Engineer: The binder, a nanobody, covers a patch of helices and loops on a DUF1018 domain-containing protein from Weeksellaceae, numbered sequentially along each chain.

Target: MKTKPQLIQQLMTIVSEKYSDRNARLADFGKILGYKVISTTNLTDIELTELIHCYTTGELPNPTIYAYFENENPQHRKVLSLAKQLGWRDVEKPTFASLHILGCWIKSYRCPVAGKTLKKMEPQEVSKVIFALEQMVIKKFKR

Starting binder: QVQLVESGGGLVQPGRSLRLSCAASGYSISNYRMAWYRQAPGKQRELVASIMPFGSTEYADSVKGRFTISRDNGKNTVYLQMNSLKPEDTAVYYCNVGIDKYWGQGTQVTVSS

Computed backbone of the complex, before any changes:
Amino acid sequence: MKTKPQLIQQLMTIVSEKYSDRNARLADFGKILGYKVISTTNLTDIELTELIHCYTTGELPNPTIYAYFENENPQHRKVLSLAKQLGWRDVEKPTFASLHILGCWIKSYRCPVAGKTLKKMEPQEVSKVIFALEQMVIKKFKR
Amino acid sequence: QVQLVESGGGLVQPGRSLRLSCAASGYSISNYRMAWYRQAPGKQRELVASIMPFGSTEYADSVKGRFTISRDNGKNTVYLQMNSLKPEDTAVYYCNVGIDKYWGQGTQVTVSS
């Protein structure tokens, strides 16, 4: 188990040659983590680990967990249906929504509910997500 | 089964444009860095452009201002718009997912009079 200073050192070793500008580096950290990052030293051990994973694998932090859902929940089923209407389909099983794409969107600043997985949202919060996705579907098909 | 289908290569005159496409199937690209690499005969494979899931891009110095990488996660596809092509751009262009995770078969681009 690495200490926070060790995680910071590991991260900075990985990214030091990729960026000539501190602000550009922190902006990309913010895009990976889903919020504005002001300082590397204020990041948690979990966030530092997510950044290291992203830069070493080229893969964003695991967004799929944000899209995990309860099959018996009609609001959750509506979210998955809207994701499919947006074309966010699982590449291996195209009749299903892509939990990866949906999870990325739920994690993003575009989602009206911050910091929660779909399963942890209250019904009112899921309603906000449904409304946002419905507006995106309307926009896609008016073109 | 992961498949990367590259298209858009060909023979073109200097100064013209080409648009390469890489359509992924069996695998979602939405969470991965995507990249184009190229390899000319007798040379090492080199990074041309990369794009993160959130849109941040990198370009080789030799192509900056002329090439544009883009992605459409909904279509599971990455593109390389190549403008003002030069003979030096002649190479096989490869699509890449992640860091060394999956590679396409390559598409030939030839820029010649």

What holds them together?

Analyst: The binder's CDR1 and CDR3 run along target residues T56 to L60, while CDR2 reaches target D28, K31 and I32. All structures and binding effects here are computed estimates, unconfirmed by experiment.

Engineer: Is the R33K mutant, in CDR1, a stronger or weaker binder than the start?

Analyst: Weaker, by prediction. Arginine lies against target G58 and shares a backbone hydrogen bond with it. Lysine keeps the charge, but the mutant finds no reliable pose, so arginine's broad, flat tip may matter.

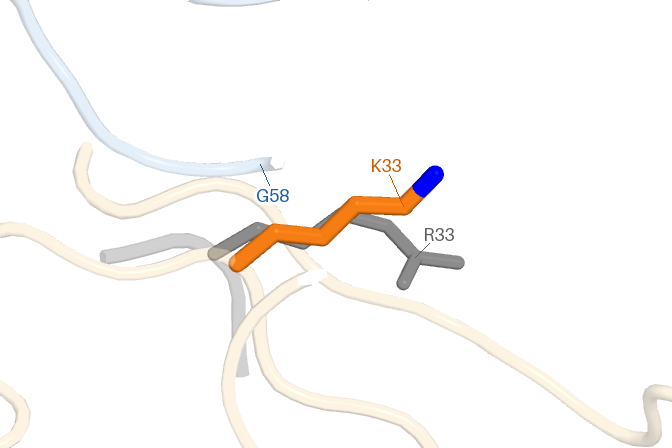
R33K beside target G58, with old side chains gray, new ones orange and target residues blue. Throughout, dashed lines are the polar contacts of just the one model drawn; the text goes by what most predictions agree on, which may be fewer bonds.

Engineer: Is R33P a poorer binder than the working design?

Analyst: Yes, it is predicted to be poorer, with no settled placement. Proline's ring restricts the backbone, which may disturb the pairing with target G58.

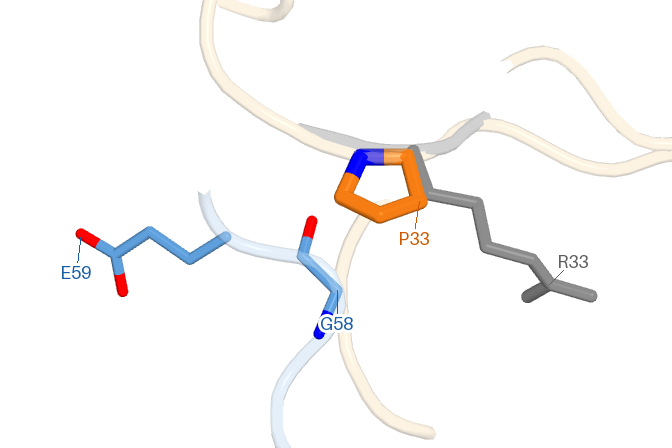
R33P laid onto the earlier pose, near target G58 and E59.

Engineer: Would G26W help or hurt?

Analyst: Neither, really, in the predictions. Neither glycine nor tryptophan at this CDR1 position touches the target consistently, so the bulk apparently goes unused. We keep the starting design.

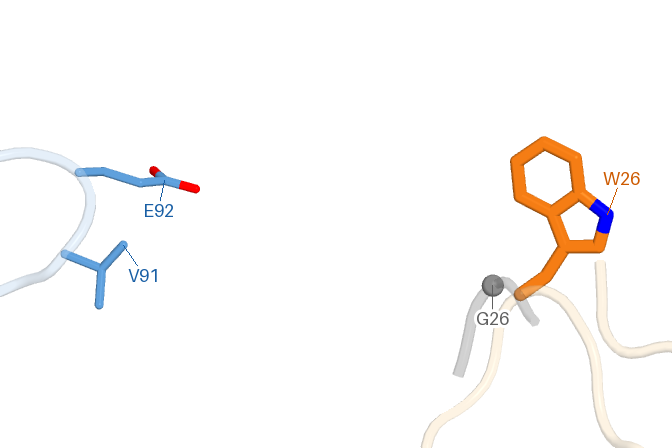
G26W with target V91 and E92.

Engineer: Briefly: N31I with Y32F, and binding?

Analyst: The pair is predicted to impair it. Binder N31 rests on target L60, their backbones hydrogen-bonded, while Y32 packs against and hydrogen-bonds to target E59. Both CDR1 edits remove polar groups and the pose becomes uncertain, but this mutant cannot separate their effects.

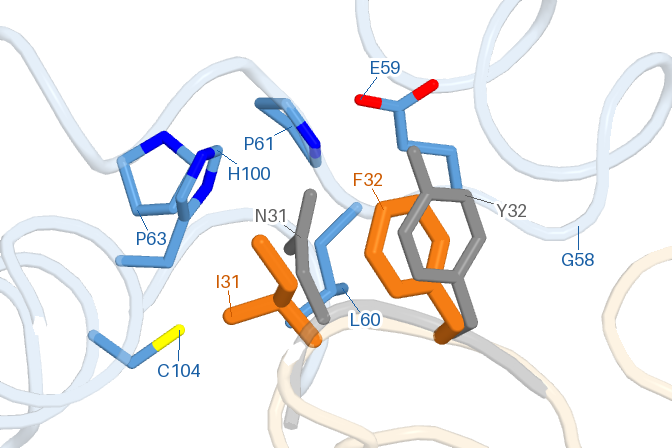
N31I and Y32F laid onto the earlier pose, near target E59 and L60.

Engineer: What would you expect N31L with M52V to do?

Analyst: Probably weaken binding. Leucine puts a greasy side chain by target L60, and valine shortens a CDR2 residue that only grazes target C54. No dependable pose emerges, and either edit could be responsible.

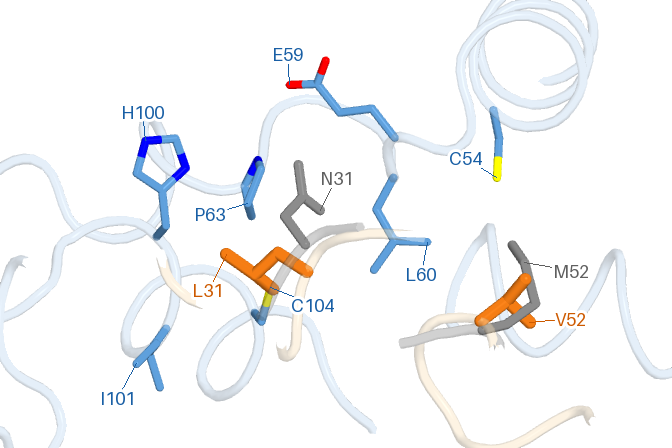
N31L and M52V laid onto the earlier pose, near target C54 and L60.

Engineer: Which describes N31K better, stronger or weaker?

Analyst: Stronger, as modelled, and it becomes the working design. Lysine keeps the backbone bond to target L60, though it packs less clearly there. Binder Y32 loses its hydrogen bond to target E59, and binder I99 its packing on target G58. Those losses don't explain a gain; positive charge near the acidic E59 might help, but no salt bridge appears.

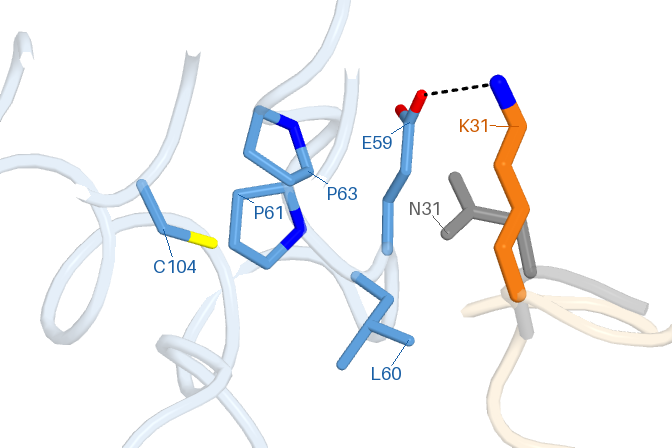
N31K near target E59, L60 and P61.

Engineer: Is F54L poorer than this working design?

Analyst: Yes, its predicted binding is far poorer. This CDR2 phenylalanine nestles against target D28, K31 and I32. Leucine is hydrophobic too, but gives no convincing pose, perhaps because it cannot cover what the ring covers.

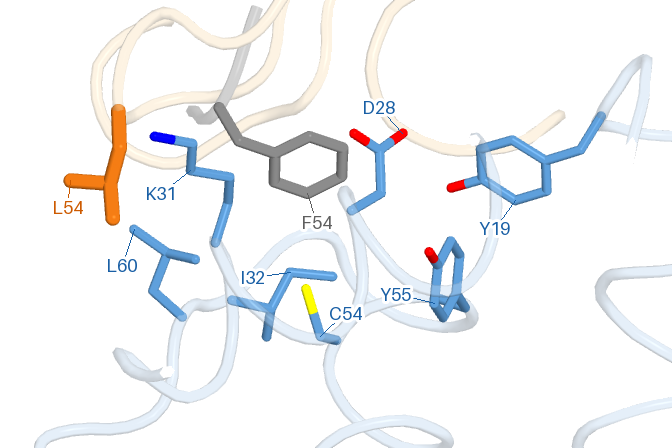
F54L among target D28, K31 and I32.

Engineer: Would Y32H with P53T help or hurt?

Analyst: Hurt badly, the predictions say. Histidine offers target E59 a smaller, more polar ring, while threonine replaces the rigid CDR2 proline resting on target L60. The mutant has no clear placement, and I cannot divide the blame.

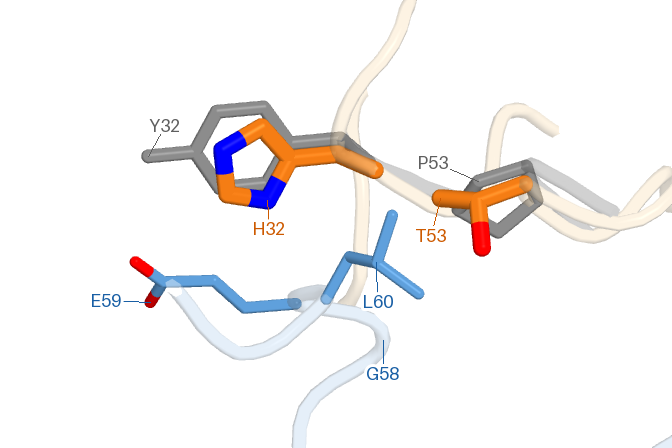
Y32H and P53T laid onto the earlier pose, near target E59 and L60.

Engineer: Briefly: Y32G and binding?

Analyst: A large predicted loss. Glycine removes the ring lying against target E59 and makes the loop more flexible. Either effect could explain why the pose no longer holds.

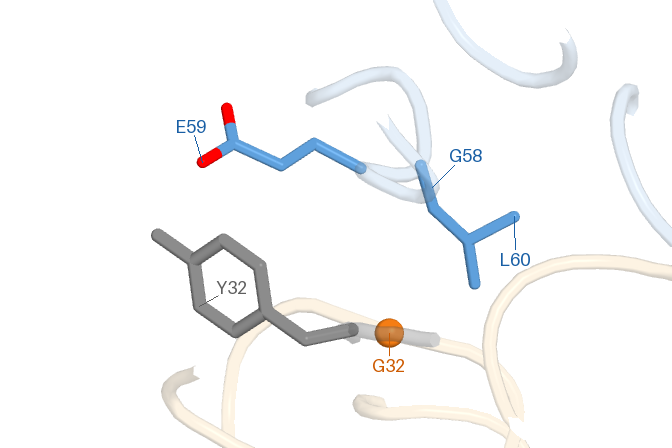
Y32G beside target G58, E59 and L60.

Engineer: What should F54M do?

Analyst: Probably weaken binding greatly. Flexible methionine replaces the ring against target D28, K31 and I32, and like leucine it yields no trustworthy pose. Greasiness alone seems insufficient here.

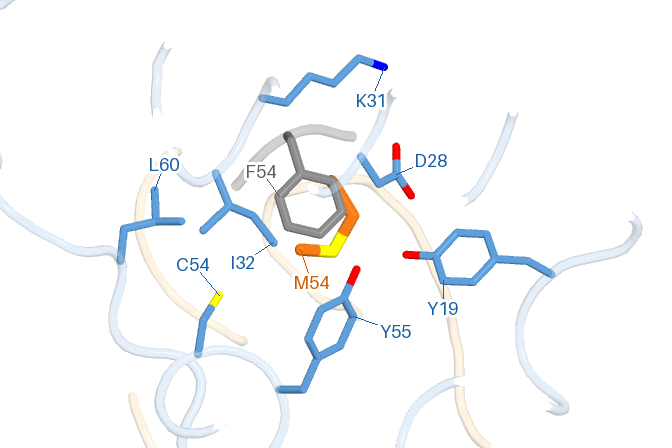
F54M among target D28, K31 and I32.

Engineer: Is R33S with M52F stronger or weaker?

Analyst: Much weaker in the predictions, without a stable placement. Serine removes the long side chain covering target G58, and phenylalanine adds bulk near target C54. The earlier R33 mutants make serine a suspect, but the phenylalanine's effect is unknown.

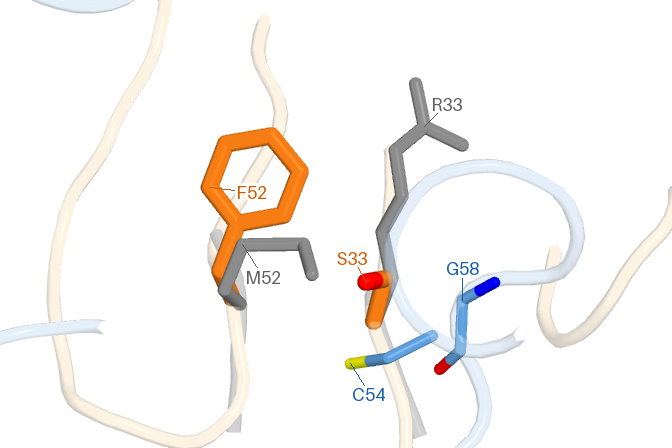
R33S and M52F laid onto the earlier pose, near target C54 and G58.

Engineer: Is Y32F alone a poorer binder?

Analyst: No, it is predicted to be better, and we carry it forward. The ring still packs on target E59. Tyrosine's hydrogen bond had already gone with N31K, so shedding an idle hydroxyl may be favorable. That casts suspicion on N31I in the earlier pair, although the hydroxyl still had a partner in the starting design.

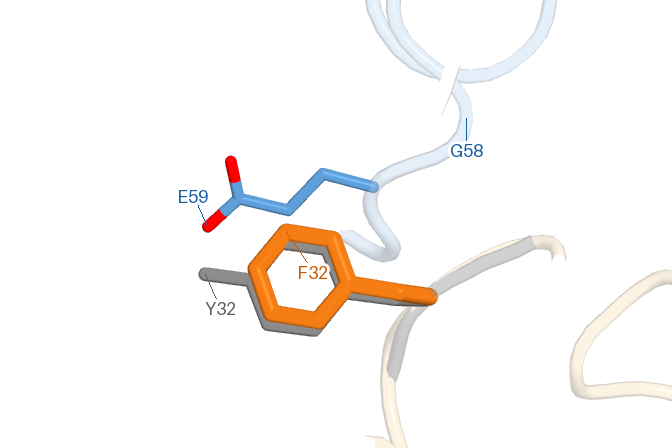
Y32F beside target G58 and E59.

Engineer: Would K31Q with F54R help or hurt?

Analyst: They are expected to hurt a great deal, and the pose is unresolved. Glutamine removes the charge beside target L60, while arginine trades the ring for a positive charge near target K31 and I32. That fits the other F54 mutants, though neither edit is isolated.

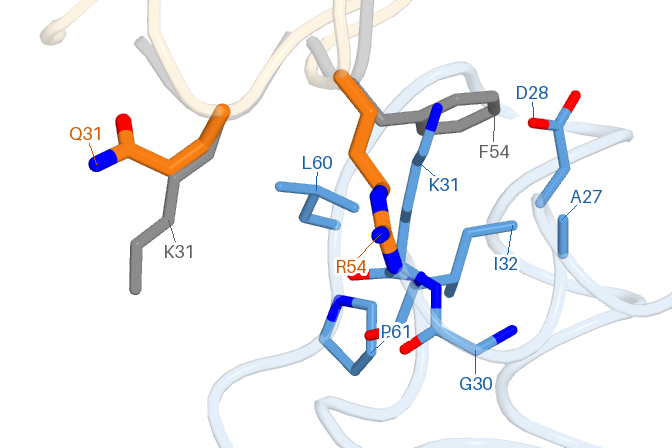
K31Q and F54R laid onto the earlier pose, near target D28, K31, I32 and L60.

Engineer: Briefly: M52W with S56F, and binding?

Analyst: They improve predicted binding, and both join the working design. Where methionine only brushed target C54, tryptophan packs against C54, Y55 and G58. Binder position 56, also in CDR2, exchanges serine's hydrogen bond to target D28 for phenylalanine packing on target K18 and Y19. Binder F54 also reaches target Y55, and binder I99 regains target G58. The wider aromatic coverage plausibly explains the gain, but the credit belongs to the pair.

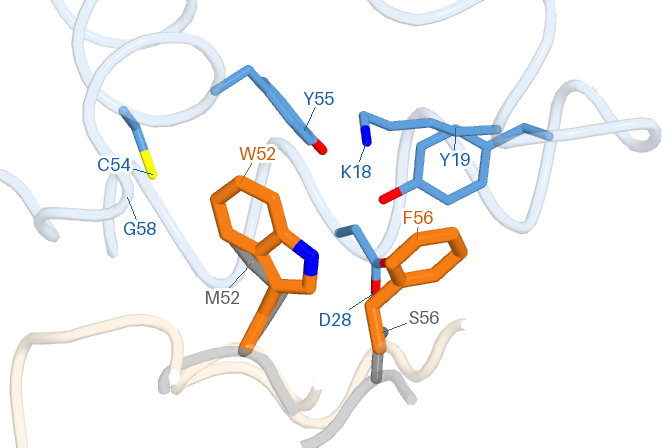
M52W and S56F with target K18, Y19, D28, C54, Y55 and G58.

Engineer: What would you expect from P53Q?

Analyst: Probably much weaker binding. Glutamine still touches target L60, as proline does, and adds contact with target C104 and a hydrogen bond to the backbone of target P61. But the binder sits in a different pose, suggesting that proline shapes CDR2 for the original fit.

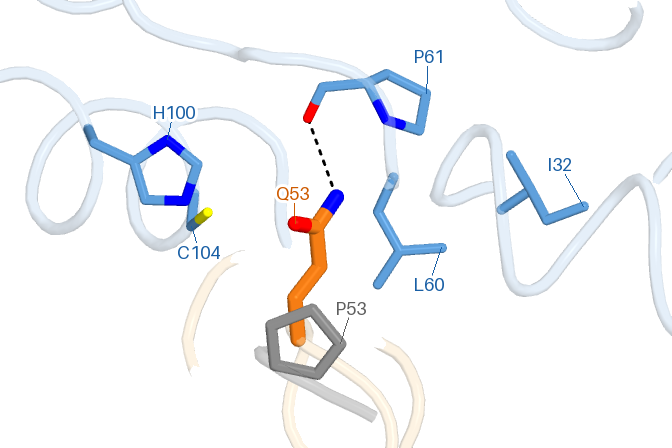
P53Q near target L60, P61 and C104, with the old binder laid onto the new pose.

Engineer: Is G98W, in CDR3, stronger or weaker?

Analyst: Far weaker, as computed. Tryptophan only skims target T57 and G58, just as glycine does. Meanwhile binder I99 loses its backbone bond to target T57, and binder W52 its packing on target C54. The bulk probably displaces its neighbors.

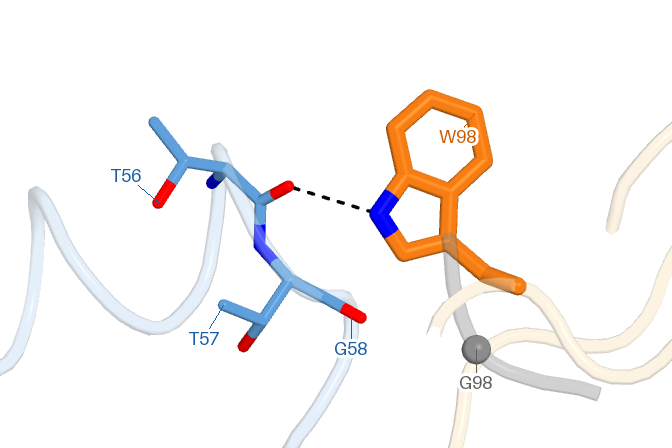
G98W beside target T56, T57 and G58.

Engineer: Which design comes out best?

Analyst: The one carrying N31K, Y32F, M52W and S56F. It is predicted to bind far better than the start, with moderate confidence in the interface, which also includes a salt bridge from binder E58 to target K18.

Final binder: QVQLVESGGGLVQPGRSLRLSCAASGYSISKFRMAWYRQAPGKQRELVASIWPFGFTEYADSVKGRFTISRDNGKNTVYLQMNSLKPEDTAVYYCNVGIDKYWGQGTQVTVSS

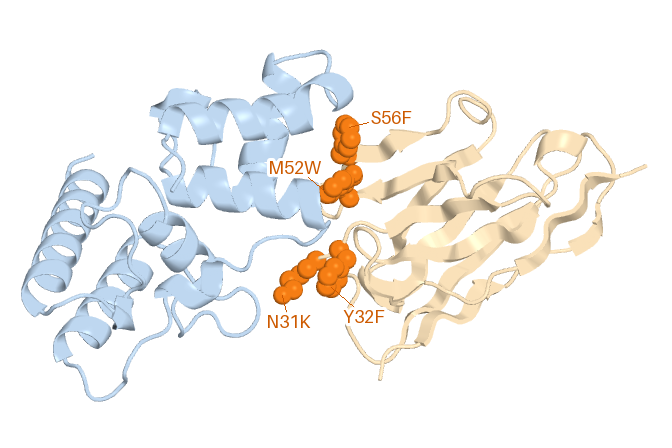
The final complex, with the target pale blue, the binder pale orange and the changed side chains as orange spheres.

Engineer: So what does this target want?

Analyst: The predictions favor backbone hydrogen bonds from binder positions 31, 33 and 99 to target L60, G58 and T57, respectively. Along that stretch they prefer lysine at 31, phenylalanine at 32 and arginine at 33, with glycine at 98 leaving room for I99. In CDR2 they favor proline at 53 against target L60, phenylalanine at 54 against target D28, K31 and I32, and the aromatic pair W52 and F56 covering target C54, Y55, K18 and Y19. They disfavor replacing binder R33 or P53, removing the rings at 32 or 54, and crowding position 98.